# Nanobody design against a bacterial short-chain dehydrogenase

Target sequence: MEVNFFGVLNVTQAVLPQFRKQGSGHLIQVTSMGGVMVFPNLGGYHASKWAVEGLTESLVQEVSKFGIKVTLVEPGGYETDWAGASAVHAAPLPQYDFIRQDMMAMAERMPANFVGNPAATGPAILKLVDAPEPPLRLLLGVAPTLMIGDIYAKRLQTWKDWEHVTIAATGK

Starting nanobody: QVQLQESGGGLVQAGGSLRLSCAASGNIDDIFFMGWYRQAPGKEREFVAGIFRLGTIYADSVKGRFTISRDNAKNTVYLQMNSLKPEDTAVYYCAAMDYDRFRGYWGQGTQVTVSS

The predicted pose of the binder on its target:
């Protein structure tokens, strides 16, 4: 977490003065679908990606008045950039192996257009850079598109289902 | 905790059609994905088609011939297989994944045999 999160913060702070002076700029942070949802056994990876998401979203509120555009690019993927860290920190608990094996077995066998194609990233970034009003968040790939909507719908439904308890906690 | 029961397999001539069904039961409230995989003799299990709440996905080899659909009231997923070819011969497995723990579930499989 520390290297990813603080590295992004340091680079961001270094470029912002020039962007403010220009009255323009486009800060593009590459995170992952793992920055807006989670898979089991990857807590450190997700914590790092979620930290960048929060940092960047807070930043957009601070810099938009200077004409600075901000986008979080959120690829779905093979998780290959985090596989080394996860392998080093993986717990040897056989009773949990089935979770990882079941998920991986289904995902590995899905078609390539589900798991993301790195070659398609360039054209997507070009469309993003050329957009007059780019989004704050851009998902890349079929997998995040199909999964994120359901996950967030369930999250919103949970808040709705418990709304009475939530409001009562105001104390009035 | 999820049980998947396939049905609808059988023998069919090339060019024919079959409809597979997969009924899900048990703790199904958090199932976000259901789909079909197949395994031909001597080959690895491969993805055929899948359905999420917001869309469907197909293997290239079956696009335009197979259609996946879902009846939410019955918690049942269907695979309509048209224009069947001998290379579609395989055991077809229903699969599901829940969001709560990302557990994968598999049915026992149903044989589909396409004669030339």
């Amino acid at each position: 977490m520390e290297v990813n999160f603080f590295g992004v913060l340091n680079v961001t702070q270094a470029v912002l003065p020039q962007f403010r002076k220009q009255g323009s700029g486009h800060l593009i942070q590459v995170t992952s679908m793992g920055g807006v949802m989670v898979f089991p056994n990857l807590g450190g990876y997700h914590a790092s990606k979620w930290a960048v998401e929060g940092l960047t979203e807070s930043l957009v509120q601070e810099v938009s008045k200077f004409g600075i555009k901000v986008t979080l690019v959120e690829p779905g993927g093979y998780e290959t950039d985090w596989a080394g860290a996860s392998a080093v920190h993986a717990a040897p608990l056989p009773q949990y192996d089935f979770i990882r094996q079941d998920m991986m077995a289904m995902a590995e066998r899905m078609p390539a257009n589900f798991v993301g194609n790195p070659a398609a990233t360039g054209p997507a970034i070009l469309k993003l850079v050329d957009a007059p009003e780019p989004p704050l968040r851009l998902l890349l790939g079929v997998a995040p598109t199909l999964m994120i909507g359901d996950i967030y719908a369930k999250r919103l439904q949970t808040w709705k289902d418990w709304e009475h308890v939530t409001i009562a906690a105001t104390g009035k | 905790q999820v049980q998947l029961q396939e049905s609808g397999g059988g023998l069919v001539q090339a060019g024919g059609s079959l409809r597979l069904s997969c009924a899900a039961s048990g703790n199904i409230d958090d199932i976000f994905f259901m789909g079909w995989y197949r395994q031909a003799p001597g080959k690895e299990r491969e993805f055929v088609a899948g359905i999420f709440r917001l869309g469907t996905i197909y293997a290239d080899s079956v696009k335009g011939r197979f259609t996946i659909s879902r009846d939410n009231a019955k918690n049942t997923v269907y695979l309509q297989m048209n224009s069947l070819k001998p290379e579609d011969t395989a055991v077809y497995y229903c699969a599901a994944m829940d969001y709560d723990r990302f557990r994968g579930y598999w049915g026992q499989g149903t044989q589909v045999t396409v004669s030339s």

The site on the target, a bacterial short-chain dehydrogenase, was mostly helical. It offered a methionine-rich nonpolar surface, including Met103, Met106, Met110, Phe114, Leu146 and Met147, along with a loop carrying Phe39 and Pro40 and charged residues such as Asp150 and Lys154.

All structures and binding outcomes here were computed, not measured. Numbering is sequential along each chain and follows no antibody scheme.

## Trial 1: D29W

The binder bearing D29W was predicted to stick to the target better than the starting design. Its Asp29, in CDR1, had only grazed target Lys154, and Trp29 made no lasting target contact. Elsewhere, binder Asp100 gained a salt bridge to that lysine, so the benefit may have been indirect, through the arrangement of the loops. D29W was carried forward.

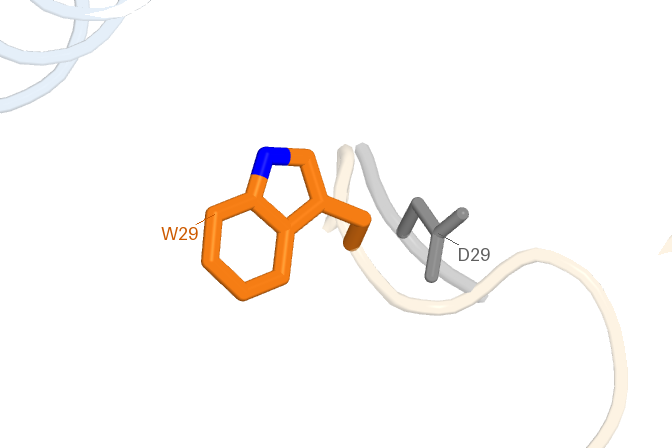
D29W, with the old side chain gray and the new one orange; target residues, blue in close-ups, were too distant to draw. Dashes in these pictures mark polar contacts in a single prediction; the description keeps to bonds found in a majority of the models.

## Trial 2: F102Y

The modelled grip of the F102Y variant neither tightened nor loosened relative to the best design so far. In CDR3, Phe102 had packed against target Phe39 and Pro40, whereas Tyr102 kept only the proline. Binder Tyr99 gained contact with target Met37 and a hydrogen bond to the backbone of target Val38, perhaps offsetting the loss. The replacement was not kept.

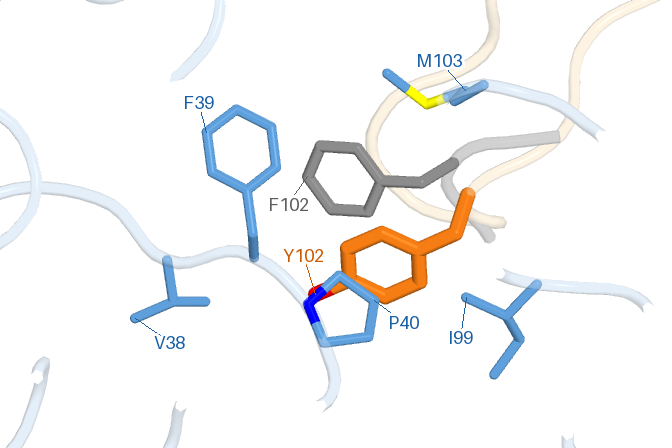
F102Y with target Val38, Phe39, Pro40, Ile99 and Met103.

## Trial 3: G104L

The expected effect of G104L was weaker binding, and it was set aside. Gly104 in CDR3 had lightly touched target Asp102 and Met106. The variant could not be placed reliably on the target, so its contacts were unknown. A leucine may have needed more room than the glycine left, or restricted the loop's backbone.

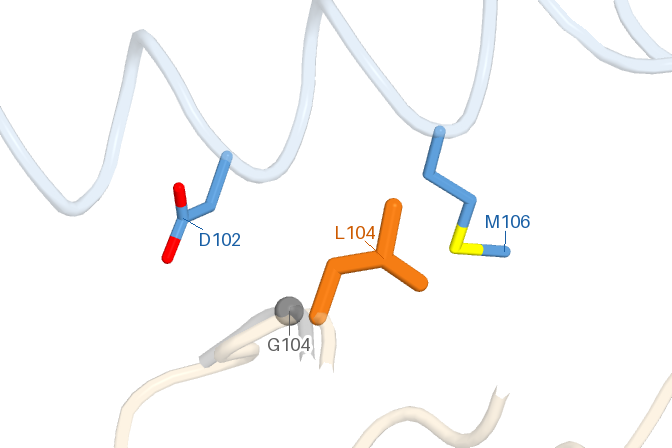
G104L with target Asp102 and Met106.

## Trial 4: G104A

With G104A, the binder was predicted to stick less well than the best design so far. Where the glycine had brushed target Asp102 and Met106, the alanine rested against target Arg109. Binder Trp29 gained a backbone hydrogen bond to target Lys154, and binder Phe102 reached target Met147. However, binder Ala95 lost its packing against target Met106, and binder Asp100 lost its salt bridge to target Lys154. Even one added methyl group apparently shifted the interface unfavorably, and the glycine stayed.

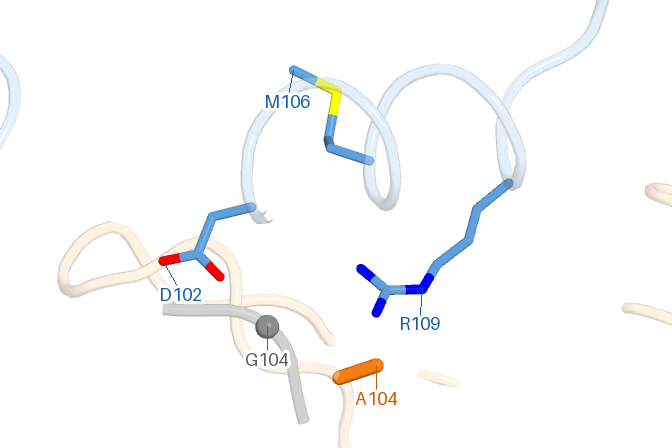
G104A with target Asp102, Met106 and Arg109.

## Trial 5: R101L

The computed grip of the R101L variant was about the same as that of the best design so far. Arg101 in CDR3 had made only glancing contact with target Ile99, and Leu101 found no steady partner. Trading a charge for a nonpolar group probably mattered little so far out on the edge of the interface. The replacement was not adopted.

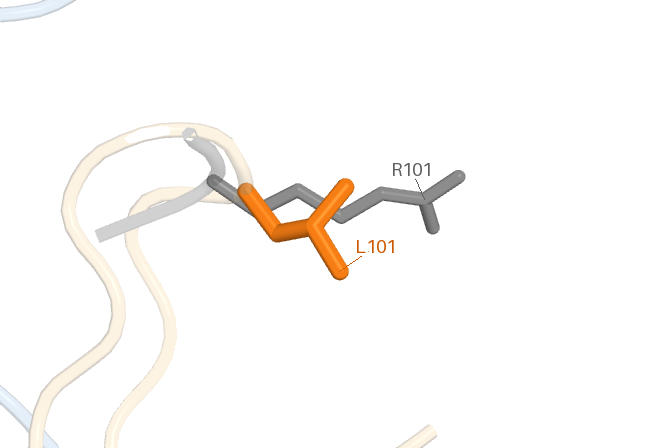
R101L, with no target residue near enough to draw.

## Trial 6: F52M

The predicted effect of F52M was weaker binding. Phe52 in CDR2 had lain against target Phe114 and Leu146, and Met52 reached both, but neighboring binder Arg53 lost a backbone hydrogen bond to target Asp150. A rigid aromatic ring may have filled this nonpolar patch and supported the loop better than a flexible chain. The phenylalanine was retained.

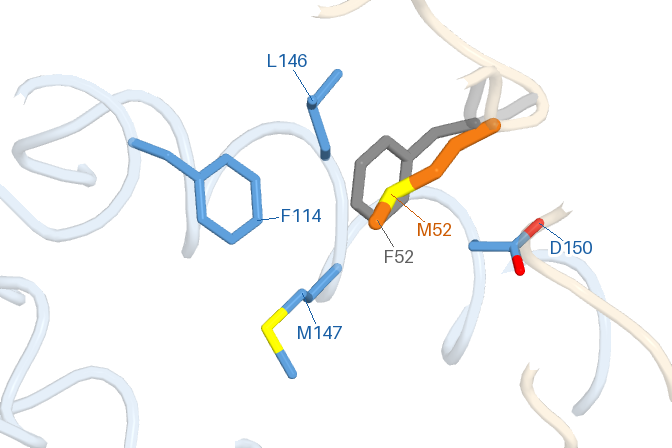
F52M with target Phe114, Leu146, Met147 and Asp150.

## Trial 7: R53W + Y99F

The binder bearing R53W + Y99F was predicted to stick far worse than the best design so far, and the pair was dropped. Arg53 in CDR2 had engaged target Asp150 through packing, a salt bridge and a backbone hydrogen bond. Tyr99 in CDR3 had rested on target Ile151 and Lys154. No dependable model of the new complex emerged. Losing the positive charge opposite the aspartate was a plausible cause, but its effect could not be separated from losing the tyrosine hydroxyl.

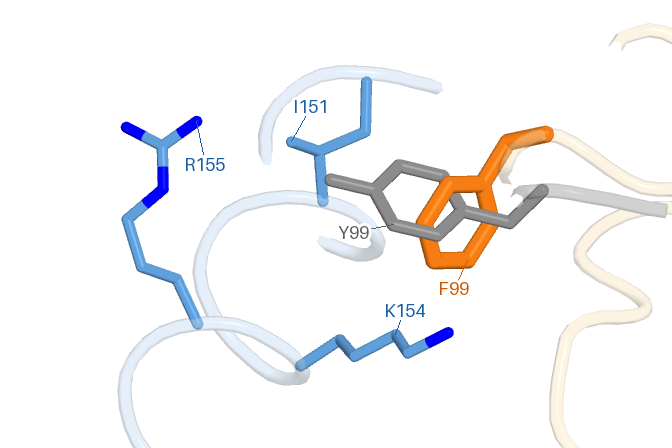
Y99F, with the variant laid onto the earlier design's pose, beside target Ile151, Lys154 and Arg155.

## Trial 8: F52V

The modelled grip of the F52V variant loosened, and it was not kept. Its position on the target was uncertain. Valine is nonpolar but short, so it probably could not cover target Phe114 and Leu146 as the ring of binder Phe52 had.

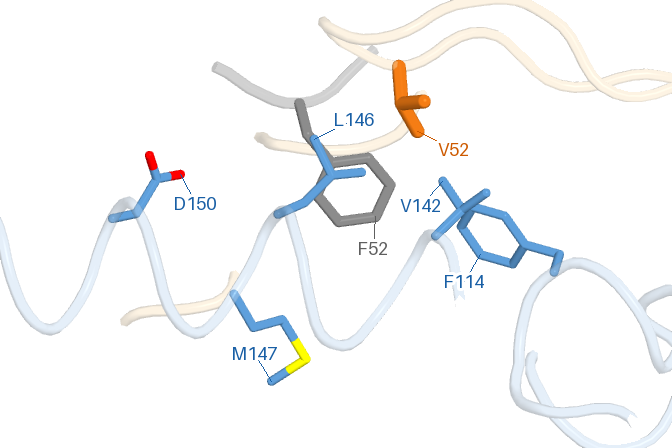
F52V with target Phe114, Val142, Leu146, Met147 and Asp150.

## Trial 9: F52I

F52I was expected to weaken binding and was discarded. The model left it unclear whether isoleucine took over the contacts of binder Phe52 with target Phe114 and Leu146. With methionine, valine and isoleucine all falling short, this patch seemed to favor the size and flat shape of phenylalanine over nonpolar character alone.

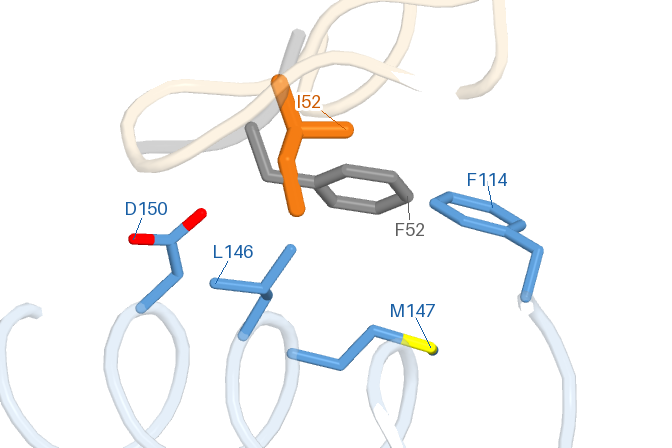
F52I with target Phe114, Leu146, Met147 and Asp150.

## Trial 10: F33R + Y99N

The binder carrying F33R + Y99N was predicted to hold the target less well than the best design so far. Phe33 in CDR1 had packed against target Met110, and binder Tyr99 against target Ile151 and Lys154. The new contacts could not be established. Both replacements put strongly polar groups where rings had met largely nonpolar surface, so either could have been responsible. Neither was kept.

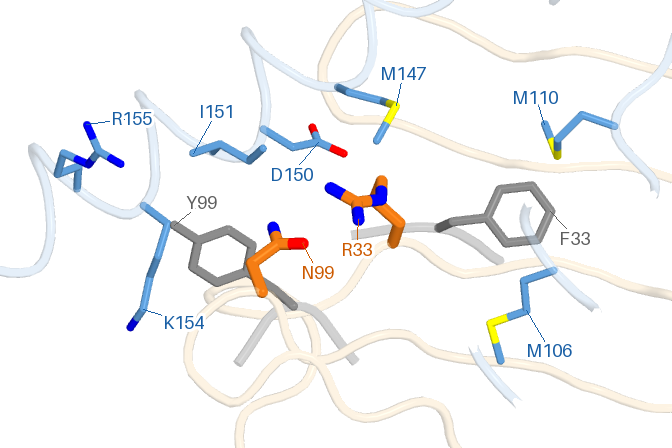
F33R + Y99N with target residues including Met106, Met110, Ile151 and Lys154.

## Trial 11: D30I + F33Y

The computed grip of the D30I + F33Y variant loosened greatly, and the pair was rejected. In CDR1, Asp30 had formed a salt bridge with target Lys154, while Phe33 had lain against target Met110. The variant had no trustworthy pose. Isoleucine could not pair with a charge, and tyrosine may have brought a hydroxyl into nonpolar surroundings, but the trial did not distinguish these costs.

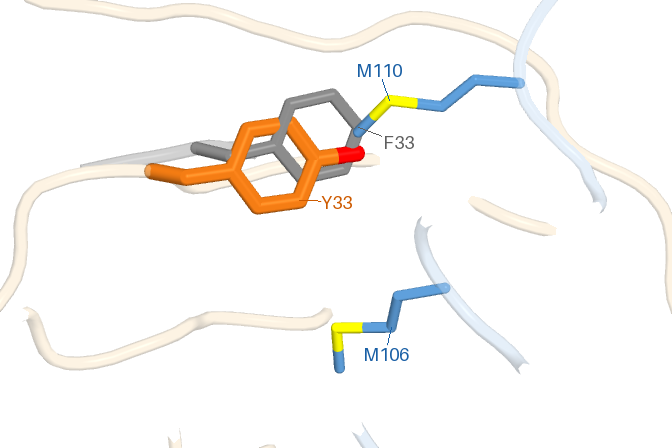
F33Y with target Met106 and Met110.

## Trial 12: D30N

The predicted effect of D30N was weaker binding, so the binder kept Asp30. The variant's contacts remained unresolved. Asparagine preserves the size of aspartate and can still form hydrogen bonds, which suggested that the negative charge, and with it the salt bridge to target Lys154, was what mattered.

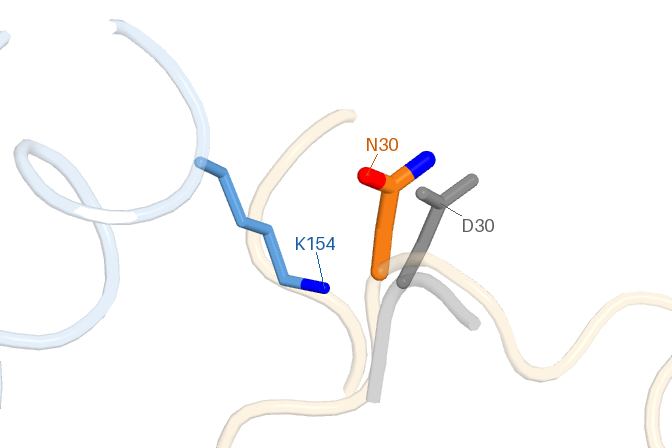
D30N with target Lys154.

## Trial 13: R103W

The binder bearing R103W was predicted to stick better than the best design so far. In CDR3, Arg103 had leaned on target Phe98, whereas Trp103 settled against target Ile99. Binder Met97 gained contact with target Met110, binder Tyr99 reached target Met147, and binder Phe32 exchanged target Met147 for Lys154. The broad indole ring may have suited this nonpolar spot better than a charged side chain, and the surrounding shifts may also have helped. R103W was carried forward with D29W.

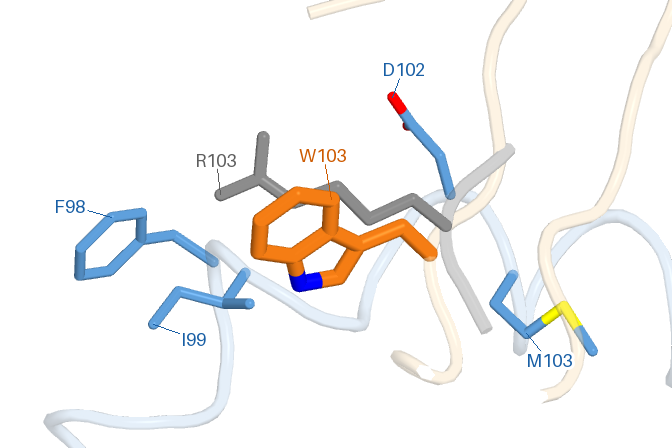
R103W with target Phe98, Ile99, Asp102 and Met103.

## Trial 14: G55D

The modelled grip of the G55D variant loosened sharply. Gly55 in CDR2 had just reached target Leu146, and Asp55 pressed against it. Binder Phe32 traded target Lys154 for Met103, while binder Tyr99 gained contact with target Met37 and a hydrogen bond to the backbone of target Val38. These gains were probably outweighed by the cost of drawing a charge out of water against a leucine, or of losing glycine's backbone freedom. The replacement was dropped.

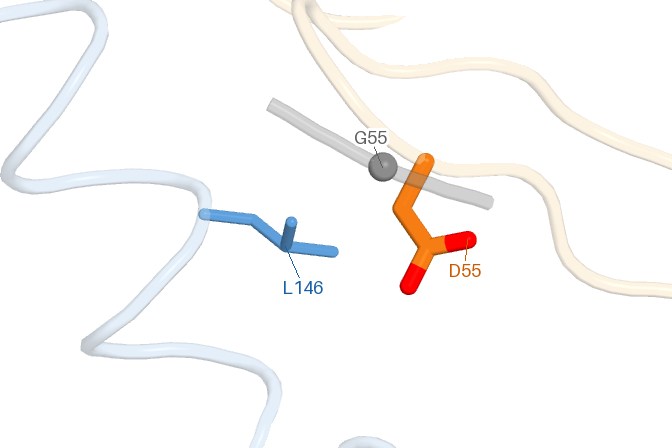
G55D with target Leu146.

## Trial 15: F102Y

F102Y, now made alongside binder Trp103, was expected to leave binding neither stronger nor weaker. Binder Phe102 had contacted target Phe39, Pro40, Arg100, Met103 and Met104. Tyr102 kept most of these, exchanging target Met104 for Trp82. As in trial 2, the site seemed to accept either ring without rewarding the hydroxyl. The best design so far was unchanged.

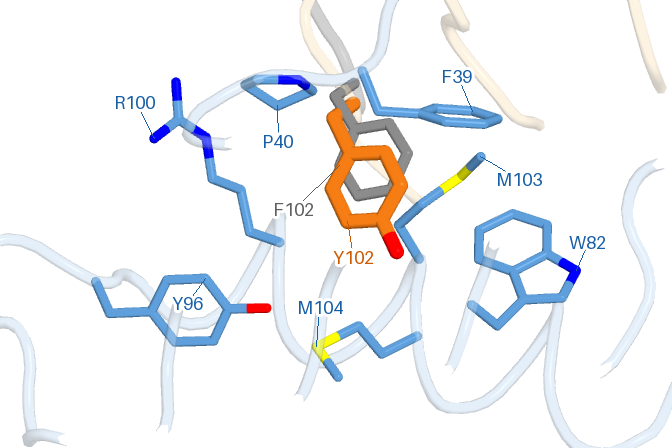
F102Y with target residues including Phe39, Pro40, Trp82, Arg100, Met103 and Met104.

## Trial 16: F52Y + G104L

With F52Y + G104L, the binder was predicted to stick far worse than the best design so far. Its Phe52 had covered target Phe114 and Leu146, and its Gly104 had skimmed target Asp102, Met103 and Met106. No convincing placement was found for the variant. G104L had already fared poorly alone, so the result did not establish a cost for F52Y. Neither was retained.

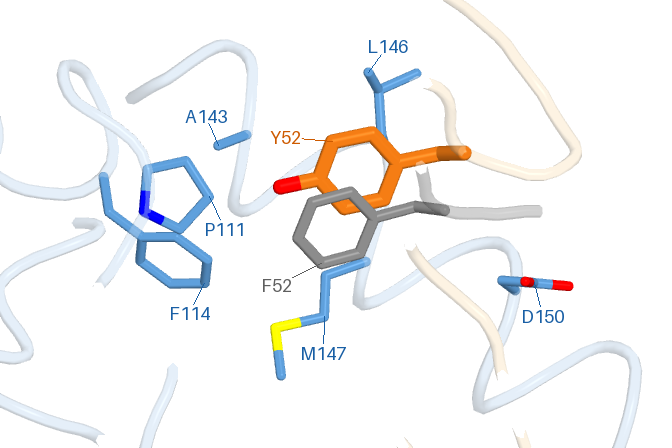
F52Y with target residues including Pro111, Phe114, Leu146 and Met147.

## Trial 17: G104L

The computed grip of the G104L variant loosened greatly, and it was discarded. Once more the complex could not be modelled with confidence. The leucine alone was thus enough for a large loss like that in trial 16. Together with the alanine result, this suggested little room for a side chain where binder Gly104 passed target Asp102, Met103 and Met106.

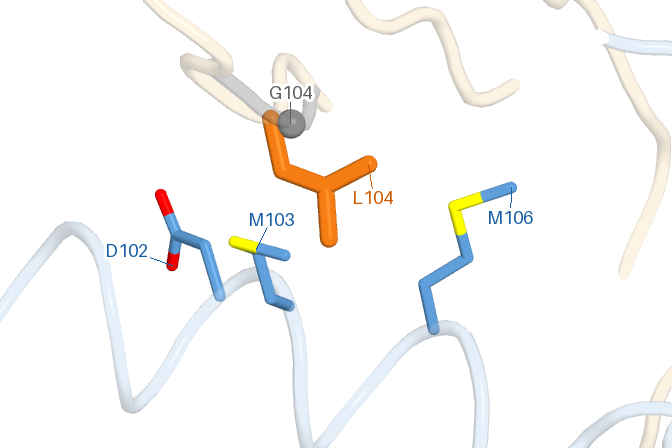
G104L with target Asp102, Met103 and Met106.

## Trial 18: A96L + F102Y

The predicted effect of A96L + F102Y was stronger binding, and both were carried forward. In CDR3, Leu96 only grazed target Met106, as Ala96 had. Binder Tyr102 kept the phenylalanine's contacts with target Phe39, Pro40 and Met103 but lost Arg100 and Met104. Binder Leu54 gained packing against target Leu146 and Asp150. Binder Phe32 moved from target Asp150 and Lys154 to Met147, which binder Tyr99 released.

Since F102Y alone had been neutral in trial 15, the gain presumably came from A96L or from the combination. The leucine may have adjusted the binder's own packing, but its target contacts did not explain the result.

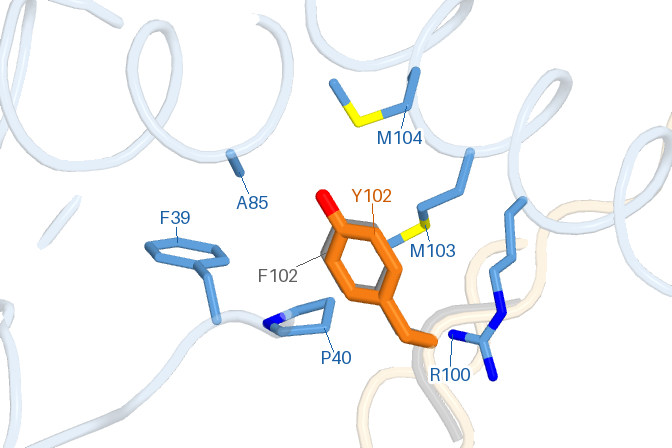
F102Y with target Phe39, Pro40, Ala85, Arg100, Met103 and Met104.

## The best design overall

The best design carried D29W + A96L + F102Y + R103W. It was predicted to bind far better than the starting nanobody, and its interface was modelled with confidence.

Final sequence: QVQLQESGGGLVQAGGSLRLSCAASGNIWDIFFMGWYRQAPGKEREFVAGIFRLGTIYADSVKGRFTISRDNAKNTVYLQMNSLKPEDTAVYYCALMDYDRYWGYWGQGTQVTVSS

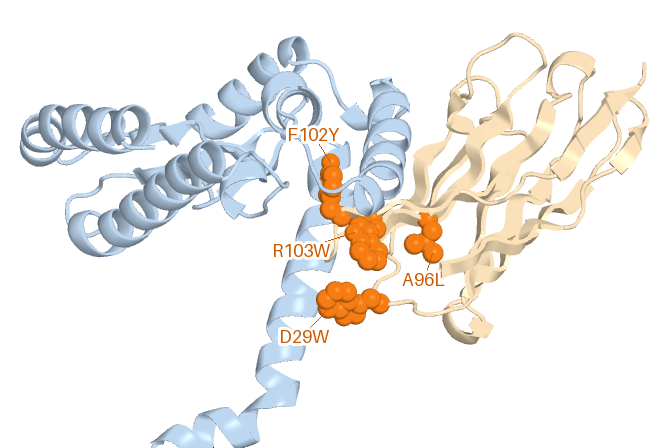
The whole final complex, with the target pale blue, the binder pale orange and the side chains that differ from the start as orange spheres.

## What this target wants from a binder

The predictions favored aromatic side chains against the target's nonpolar surface. These were phenylalanine at binder position 52 against target Phe114 and Leu146, tryptophan at binder position 103 against target Ile99, and either phenylalanine or tyrosine at binder position 102 near target Pro40. They also favored a negative charge at binder position 30, facing target Lys154. Binder Trp29 appeared to help indirectly, as perhaps did Leu96 together with Tyr102.

The best design also retained Arg53 opposite target Asp150, Phe33 on target Met110 and Tyr99 on target Ile151, although these were only replaced in pairs. The binder's framework residues Tyr37, Phe47 and Trp106 together covered target Met106, Arg109, Met110 and Pro111, and were never varied.

On the binder, the predictions argued against aliphatic side chains at position 52, loss of the charge at position 30, aspartate in place of Gly55, and even a side chain as small as alanine's in place of Gly104.